An antibody Fv against a GntR-type helix-turn-helix protein

An isoleucine ends the target chain, at the tip of an extended stretch whose backbone can pair with an antibody loop. The target is an HTH gntR-type domain-containing protein from Bacillales, possibly just one domain of it. All structures and binding effects here are computed, and none should be taken as a laboratory measurement.

Target sequence: MAWEPNRASKKPLYKQITEYVENNIANGAFPPEKQLPSERALAKELKVNRSTVVAAYDELQAVGLIQRI

Starting Fv: VH: QVQLVQSGAEVKKPGSSVKVSCKASGGTFNSYGISWVRQAPGQGLEWMGGIITRSGNTNYAQKFQGRVTITADESTSTAYMELSSLRSEDTAVYYCARPRSDSGKWVVFSFGTMEIWGQGTTVTVSS VL: QSALTQPASVSASPGQSITISCTGTSSDVRDLEYVSWYQQHPGKAPKLLIFDVSKRPSGVSHRFSGSKSGNTASLTISGLQAEDEADYYCASDASNNRLVFGTGTKVTVL

Numbering runs sequentially along each chain, following no antibody scheme. At the start, heavy-chain CDR-H3 runs between the target's E33 to L36 and L65 to I69 stretches, hydrogen-bonding to both backbones. CDR-H2 meets the target helix carrying Q61, and the light chain sits beside the target's E33. Each mutant is made from the best design so far and compared with it.

What does heavy-chain G104D/F109Y do to predicted affinity? It reduces it sharply. In CDR-H3, G104 pairs with the target's I69 backbone, while F109 lies against the target's L65, I66 and Q67. The mutant cannot be placed reliably, so its contacts are unknown. Both swaps add bulk and polarity, which may be hard to accommodate here.

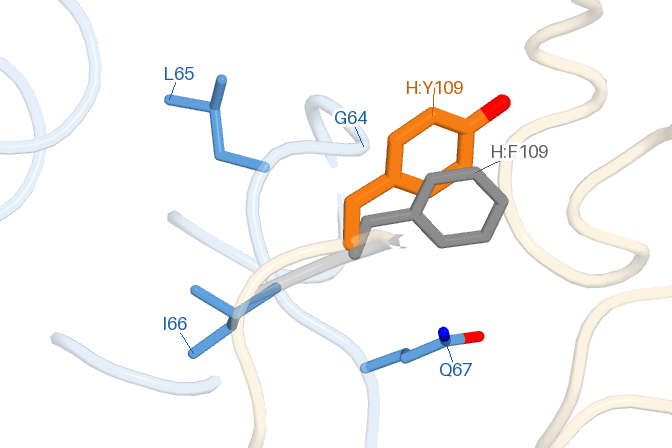
Heavy-chain F109Y beside target G64 to Q67, with the old side chain gray, the new one orange and target residues blue. Throughout, dashed lines are the polar contacts of just the one model drawn; only those that persist from model to model count as bonds in the text.

Is modelled binding better after heavy-chain K105R/F109R? No, it is much worse. K105 rests against the target's Q35 and pairs with its I69 backbone. Arginine preserves that residue's charge, but at 109 it replaces a nonpolar ring with a charge, plausibly the harsher change. No dependable bound structure emerges to check this.

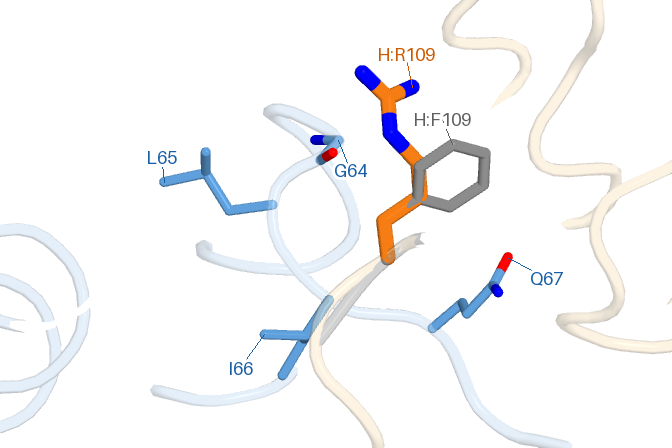
Heavy-chain F109R near target G64 to Q67.

Does heavy-chain G112S with light-chain Y34Q make a better binder? No, a far worse one is predicted. Heavy-chain G112 only grazes the target's E33, while light-chain Y34, in CDR-L1, covers the target's E33 and K34. Glutamine lacks that broad ring, and serine may restrict the loop, but the mutant's position is too uncertain to tell.

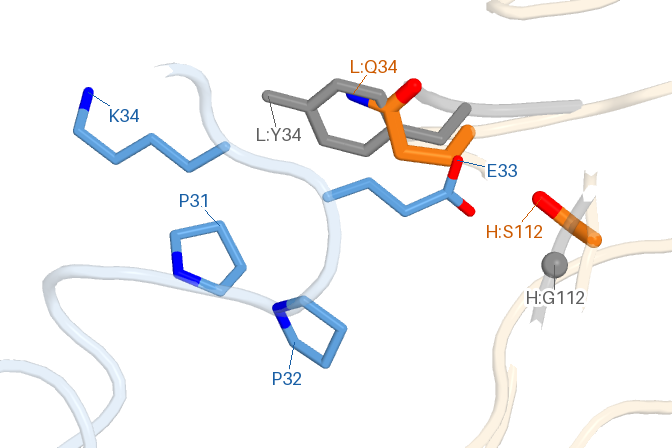
Light-chain Y34Q and heavy-chain G112S, laid onto the earlier design's pose beside target P31 to K34.

Does heavy-chain R54K with light-chain L99A help or harm predicted binding? It harms it greatly, leaving no trustworthy complex. Heavy-chain R54 forms a salt bridge with the target's D58 and a hydrogen bond with its Q61, a double role that lysine may fill less well. Light-chain L99 has no steady target contact, so any effect there is probably indirect.

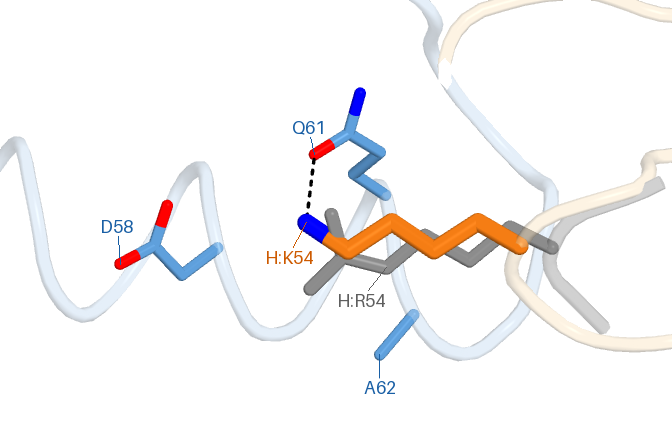
Heavy-chain R54K near target D58, Q61 and A62.

How does heavy-chain F109S/T113S change computed affinity? It raises it. Serine at 109 keeps the backbone pairing with the target's L65 and trades much of the ring's contact for hydrogen bonds to the target backbone at G64, L65 and I66. S113 hydrogen-bonds to the target's E33, which threonine merely brushed. Small hydroxyls seem to suit these polar partners, though neither swap is tested alone. Both are carried forward.

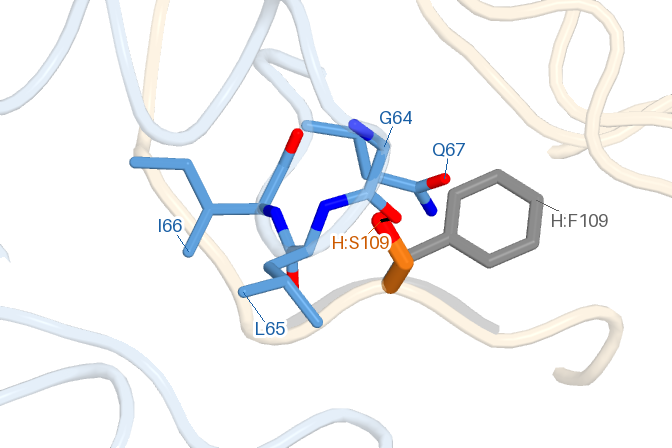
Heavy-chain F109S against target G64 to Q67.

Is binding expected to improve with heavy-chain S109Y and light-chain D93Y? No, it is expected to fall steeply. Light-chain D93 touches the target's P32 and E33, so tyrosine would remove a close pair of negative charges, but it needs much more room. At heavy-chain 109, its hydroxyl is probably too far out to replace serine's bonds. The model finds no convincing fit.

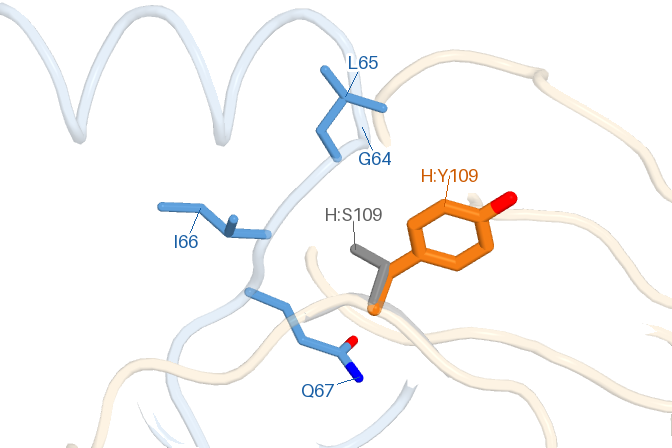
Heavy-chain S109Y near target G64 to Q67.

Does heavy-chain D102V/K105W give a stronger binder in the model? No, a much weaker one. D102 leans on the target's I69, and K105 pairs with that residue's backbone. Two hydrophobic side chains might favor isoleucine, but they could also disturb an exposed turn of CDR-H3. With the docking unresolved, that remains a guess.

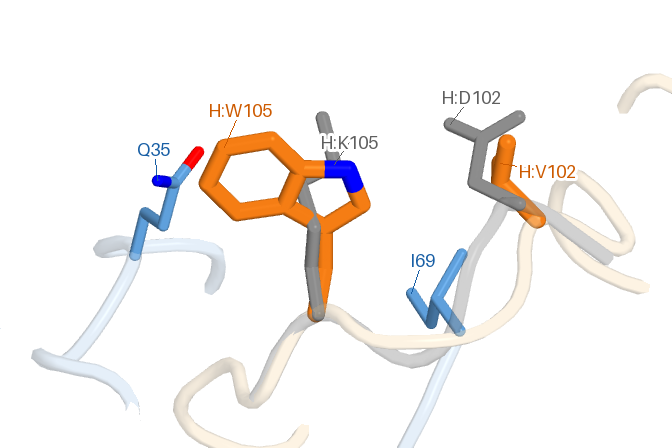
Heavy-chain D102V/K105W near target Q35 and I69.

Is heavy-chain G33N/V107R predicted to help or harm? Neither, really. In CDR-H1, N33 reaches the target's Q67 with its side chain, where glycine used its backbone. R107 gives up valine's side-chain contacts with the target's Q67 and I69, gains a hydrogen bond to its E33 backbone, and keeps the backbone pairing with its Q67. The trades appear to cancel, and the swaps are not kept.

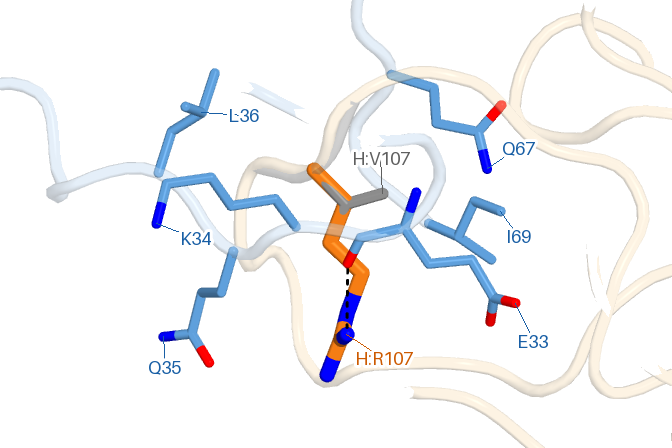
Heavy-chain V107R among target E33 to L36, Q67 and I69.

What happens to modelled affinity with heavy-chain S31I/S109P? It drops a long way. I31 loses serine's hydrogen bond to the target's Q61. P109 touches the target's L65 to Q67, but proline has neither a hydroxyl nor a backbone NH, and every hydrogen bond at that position disappears. Heavy-chain V107 and V108 also lose contacts, suggesting that the loop sits less snugly.

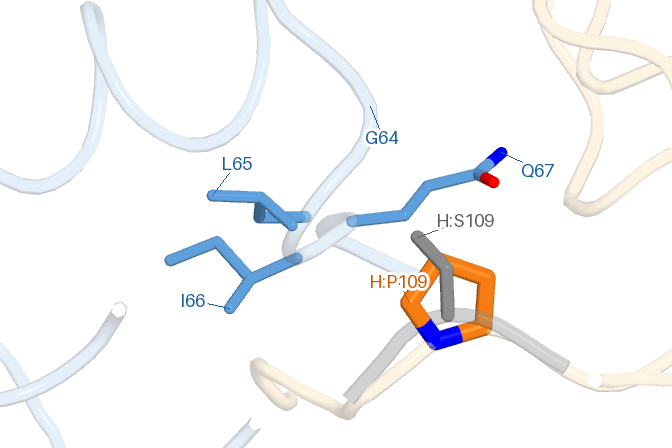
Heavy-chain S109P against target G64 to Q67.

Is predicted binding any better after heavy-chain S101H/S109N? No, it is far worse, with no reliable binding geometry. S101 has only a glancing contact with the target's I69, while S109 bonds to three consecutive target residues. Asparagine is polar too, but its larger amide may not fit the same spot. Histidine's added bulk could also contribute.

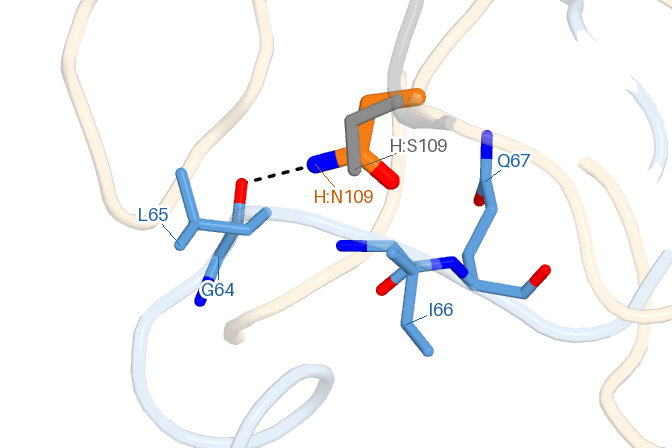
Heavy-chain S109N near target G64 to Q67.

Does heavy-chain D102S/S103G make this a better binder? Yes, the prediction improves. Aspartate simply rested against the target's I69, whereas S102 bonds to its backbone through both main chain and hydroxyl. Heavy-chain S101 adds another bond there, and heavy-chain Y32 gains contact, while G104 and K105 release their backbone bonds. G103 itself remains peripheral. Added flexibility and one less negative charge near the target's terminus may permit this rearrangement. Both swaps join the best design so far.

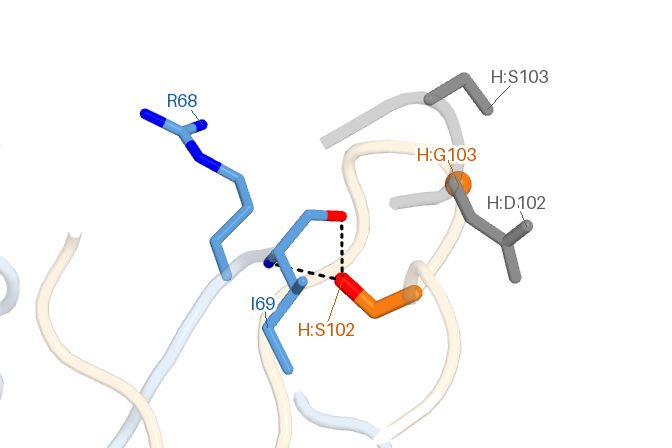
Heavy-chain D102S/S103G beside target R68 and I69.

Does heavy-chain R100D/G104S help or harm computed binding? It harms it badly. Position 100 hardly reaches the target before or after its charge is reversed. S104 and K105 now pair with the target's I69 backbone, but S101 and S102 lose bonds to it. The turn seems to revert toward its earlier arrangement, though that alone hardly explains so large a loss.

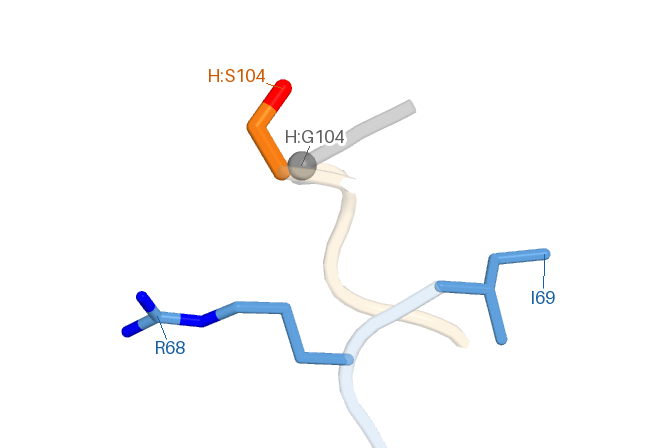
Heavy-chain G104S beside target R68 and I69.

What does heavy-chain S101A with light-chain D93N do to predicted affinity? It reduces it. Light-chain N93 replaces a like-charge contact with a hydrogen bond to the target's E33, which looks favorable. However, heavy-chain A101 has no hydroxyl to bond to the target's I69 backbone, and heavy-chain P99 loses touch with that residue. These losses may outweigh the gain.

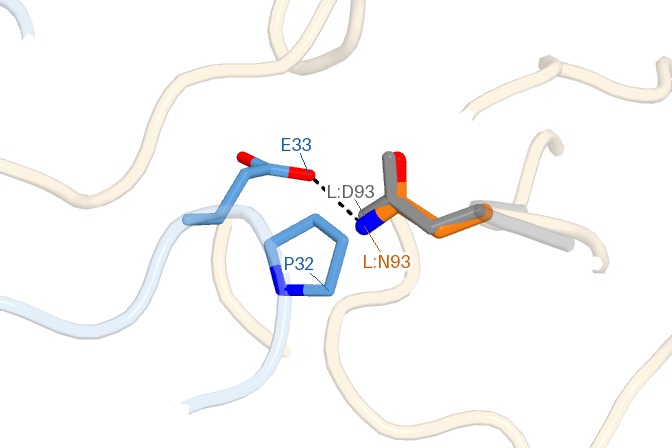
Light-chain D93N beside target P32 and E33.

Is binding better in the model after heavy-chain R100G/G104L? No, it is much worse. Position 100 again stays on the fringe. L104 and K105 pair with the target's I69 backbone, while S101 and S102 again lose bonds to it. Glycine at 104 may allow a turn that other residues resist, although R100, replaced both times this happens at 104, could be supporting the loop.

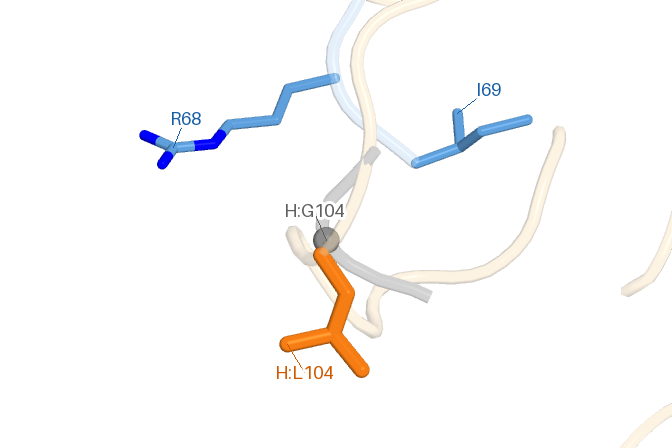
Heavy-chain G104L beside target R68 and I69.

Is heavy-chain N57I/S109F expected to make a better binder? No, a far poorer one. In CDR-H2, I57 touches the target's V63 but cannot make asparagine's hydrogen bond to its backbone. F109 recovers its original contacts at the expense of serine's side-chain bonds, and heavy-chain S101 and S102 also lose bonds to the target's I69. Nonpolar contact seems a poor substitute for these hydrogen bonds.

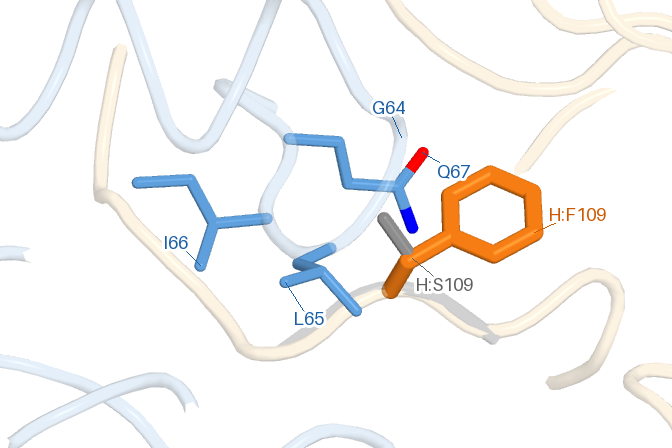
Heavy-chain S109F against target G64 to Q67.

Does heavy-chain R54M with light-chain Y34G help or harm modelled binding? It harms it. By now heavy-chain R54 only skims the target's Q61, and methionine makes fuller contact with the target's Q61 and A62. Light-chain G34, however, gives up the ring that covered the target's E33 and K34. That lost surface is the likelier cause, though the swaps are not separated.

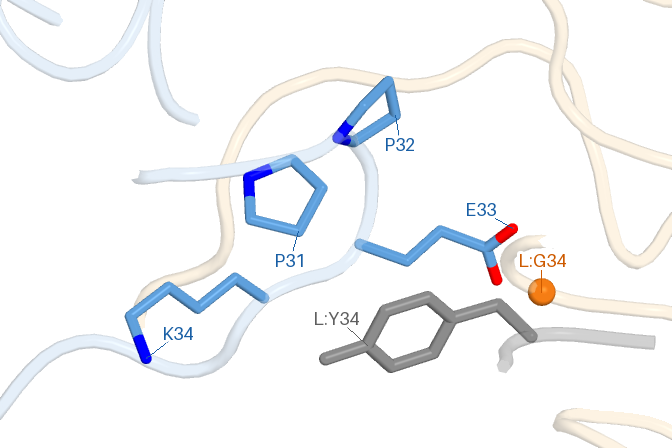
Light-chain Y34G near target P31 to K34.

How does heavy-chain S55I/M114S affect predicted affinity? It lowers it severely, and the bound arrangement becomes uncertain. S55 sits against the target's V63, where isoleucine might crowd. M114 has no steady target contact but may support the base of CDR-H3. The contacts cannot settle which matters.

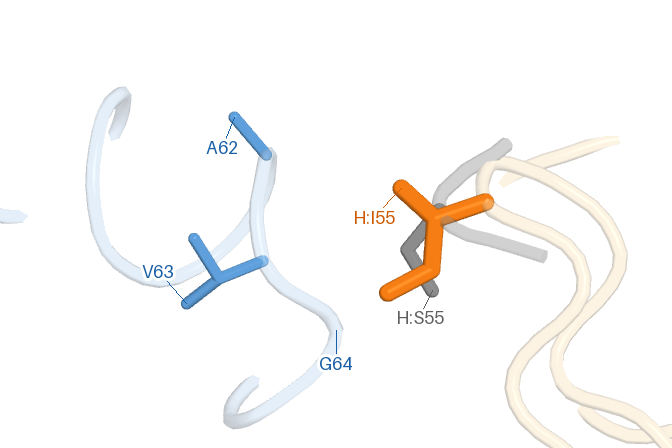
Heavy-chain S55I near target A62, V63 and G64.

The best design overall carries heavy-chain D102S/S103G/F109S/T113S and an unchanged light chain. It is predicted to bind far better than the starting Fv, with a confidently modelled interface.

Final Fv: VH: QVQLVQSGAEVKKPGSSVKVSCKASGGTFNSYGISWVRQAPGQGLEWMGGIITRSGNTNYAQKFQGRVTITADESTSTAYMELSSLRSEDTAVYYCARPRSSGGKWVVSSFGSMEIWGQGTTVTVSS VL: QSALTQPASVSASPGQSITISCTGTSSDVRDLEYVSWYQQHPGKAPKLLIFDVSKRPSGVSHRFSGSKSGNTASLTISGLQAEDEADYYCASDASNNRLVFGTGTKVTVL

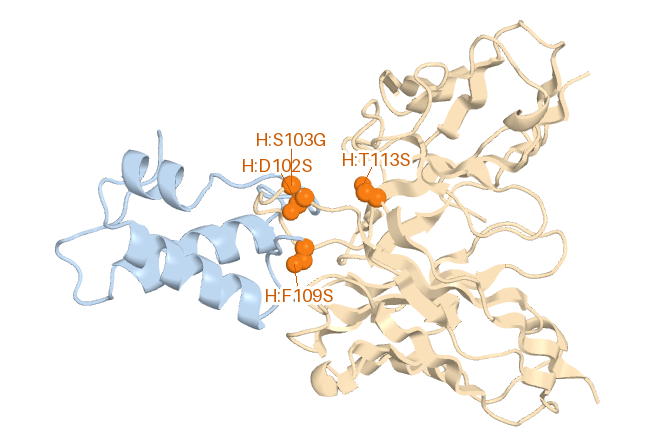
The final complex, with the target pale blue, the binder pale orange and side chains that differ from the start shown as orange spheres.

The predictions favor a CDR-H3 that pairs with the target's exposed backbone around a hydrophobic anchor. Heavy-chain W106 lies against the target's Y57, Q61 and I66 to R68, and heavy-chain V108 against its I25, F30 to P32 and L36, though neither is varied. Between them, heavy-chain 107 appears to tolerate valine or arginine.

Around that anchor, the predictions favor small hydroxyl side chains: heavy-chain S109 for the target's G64 to I66 backbone, S101 and S102 for its I69 backbone, and S113 for its E33. They also favor glycines at heavy-chain 103 and 104, a hydrogen-bond donor at heavy-chain 57 for the target's V63, and an aromatic ring at light-chain 34 over the target's E33 and K34. They disfavor larger residues or proline at heavy-chain 109, and replacing the glycine at heavy-chain 104. Because every mutant carries two swaps, each of these preferences is an inference from paired changes.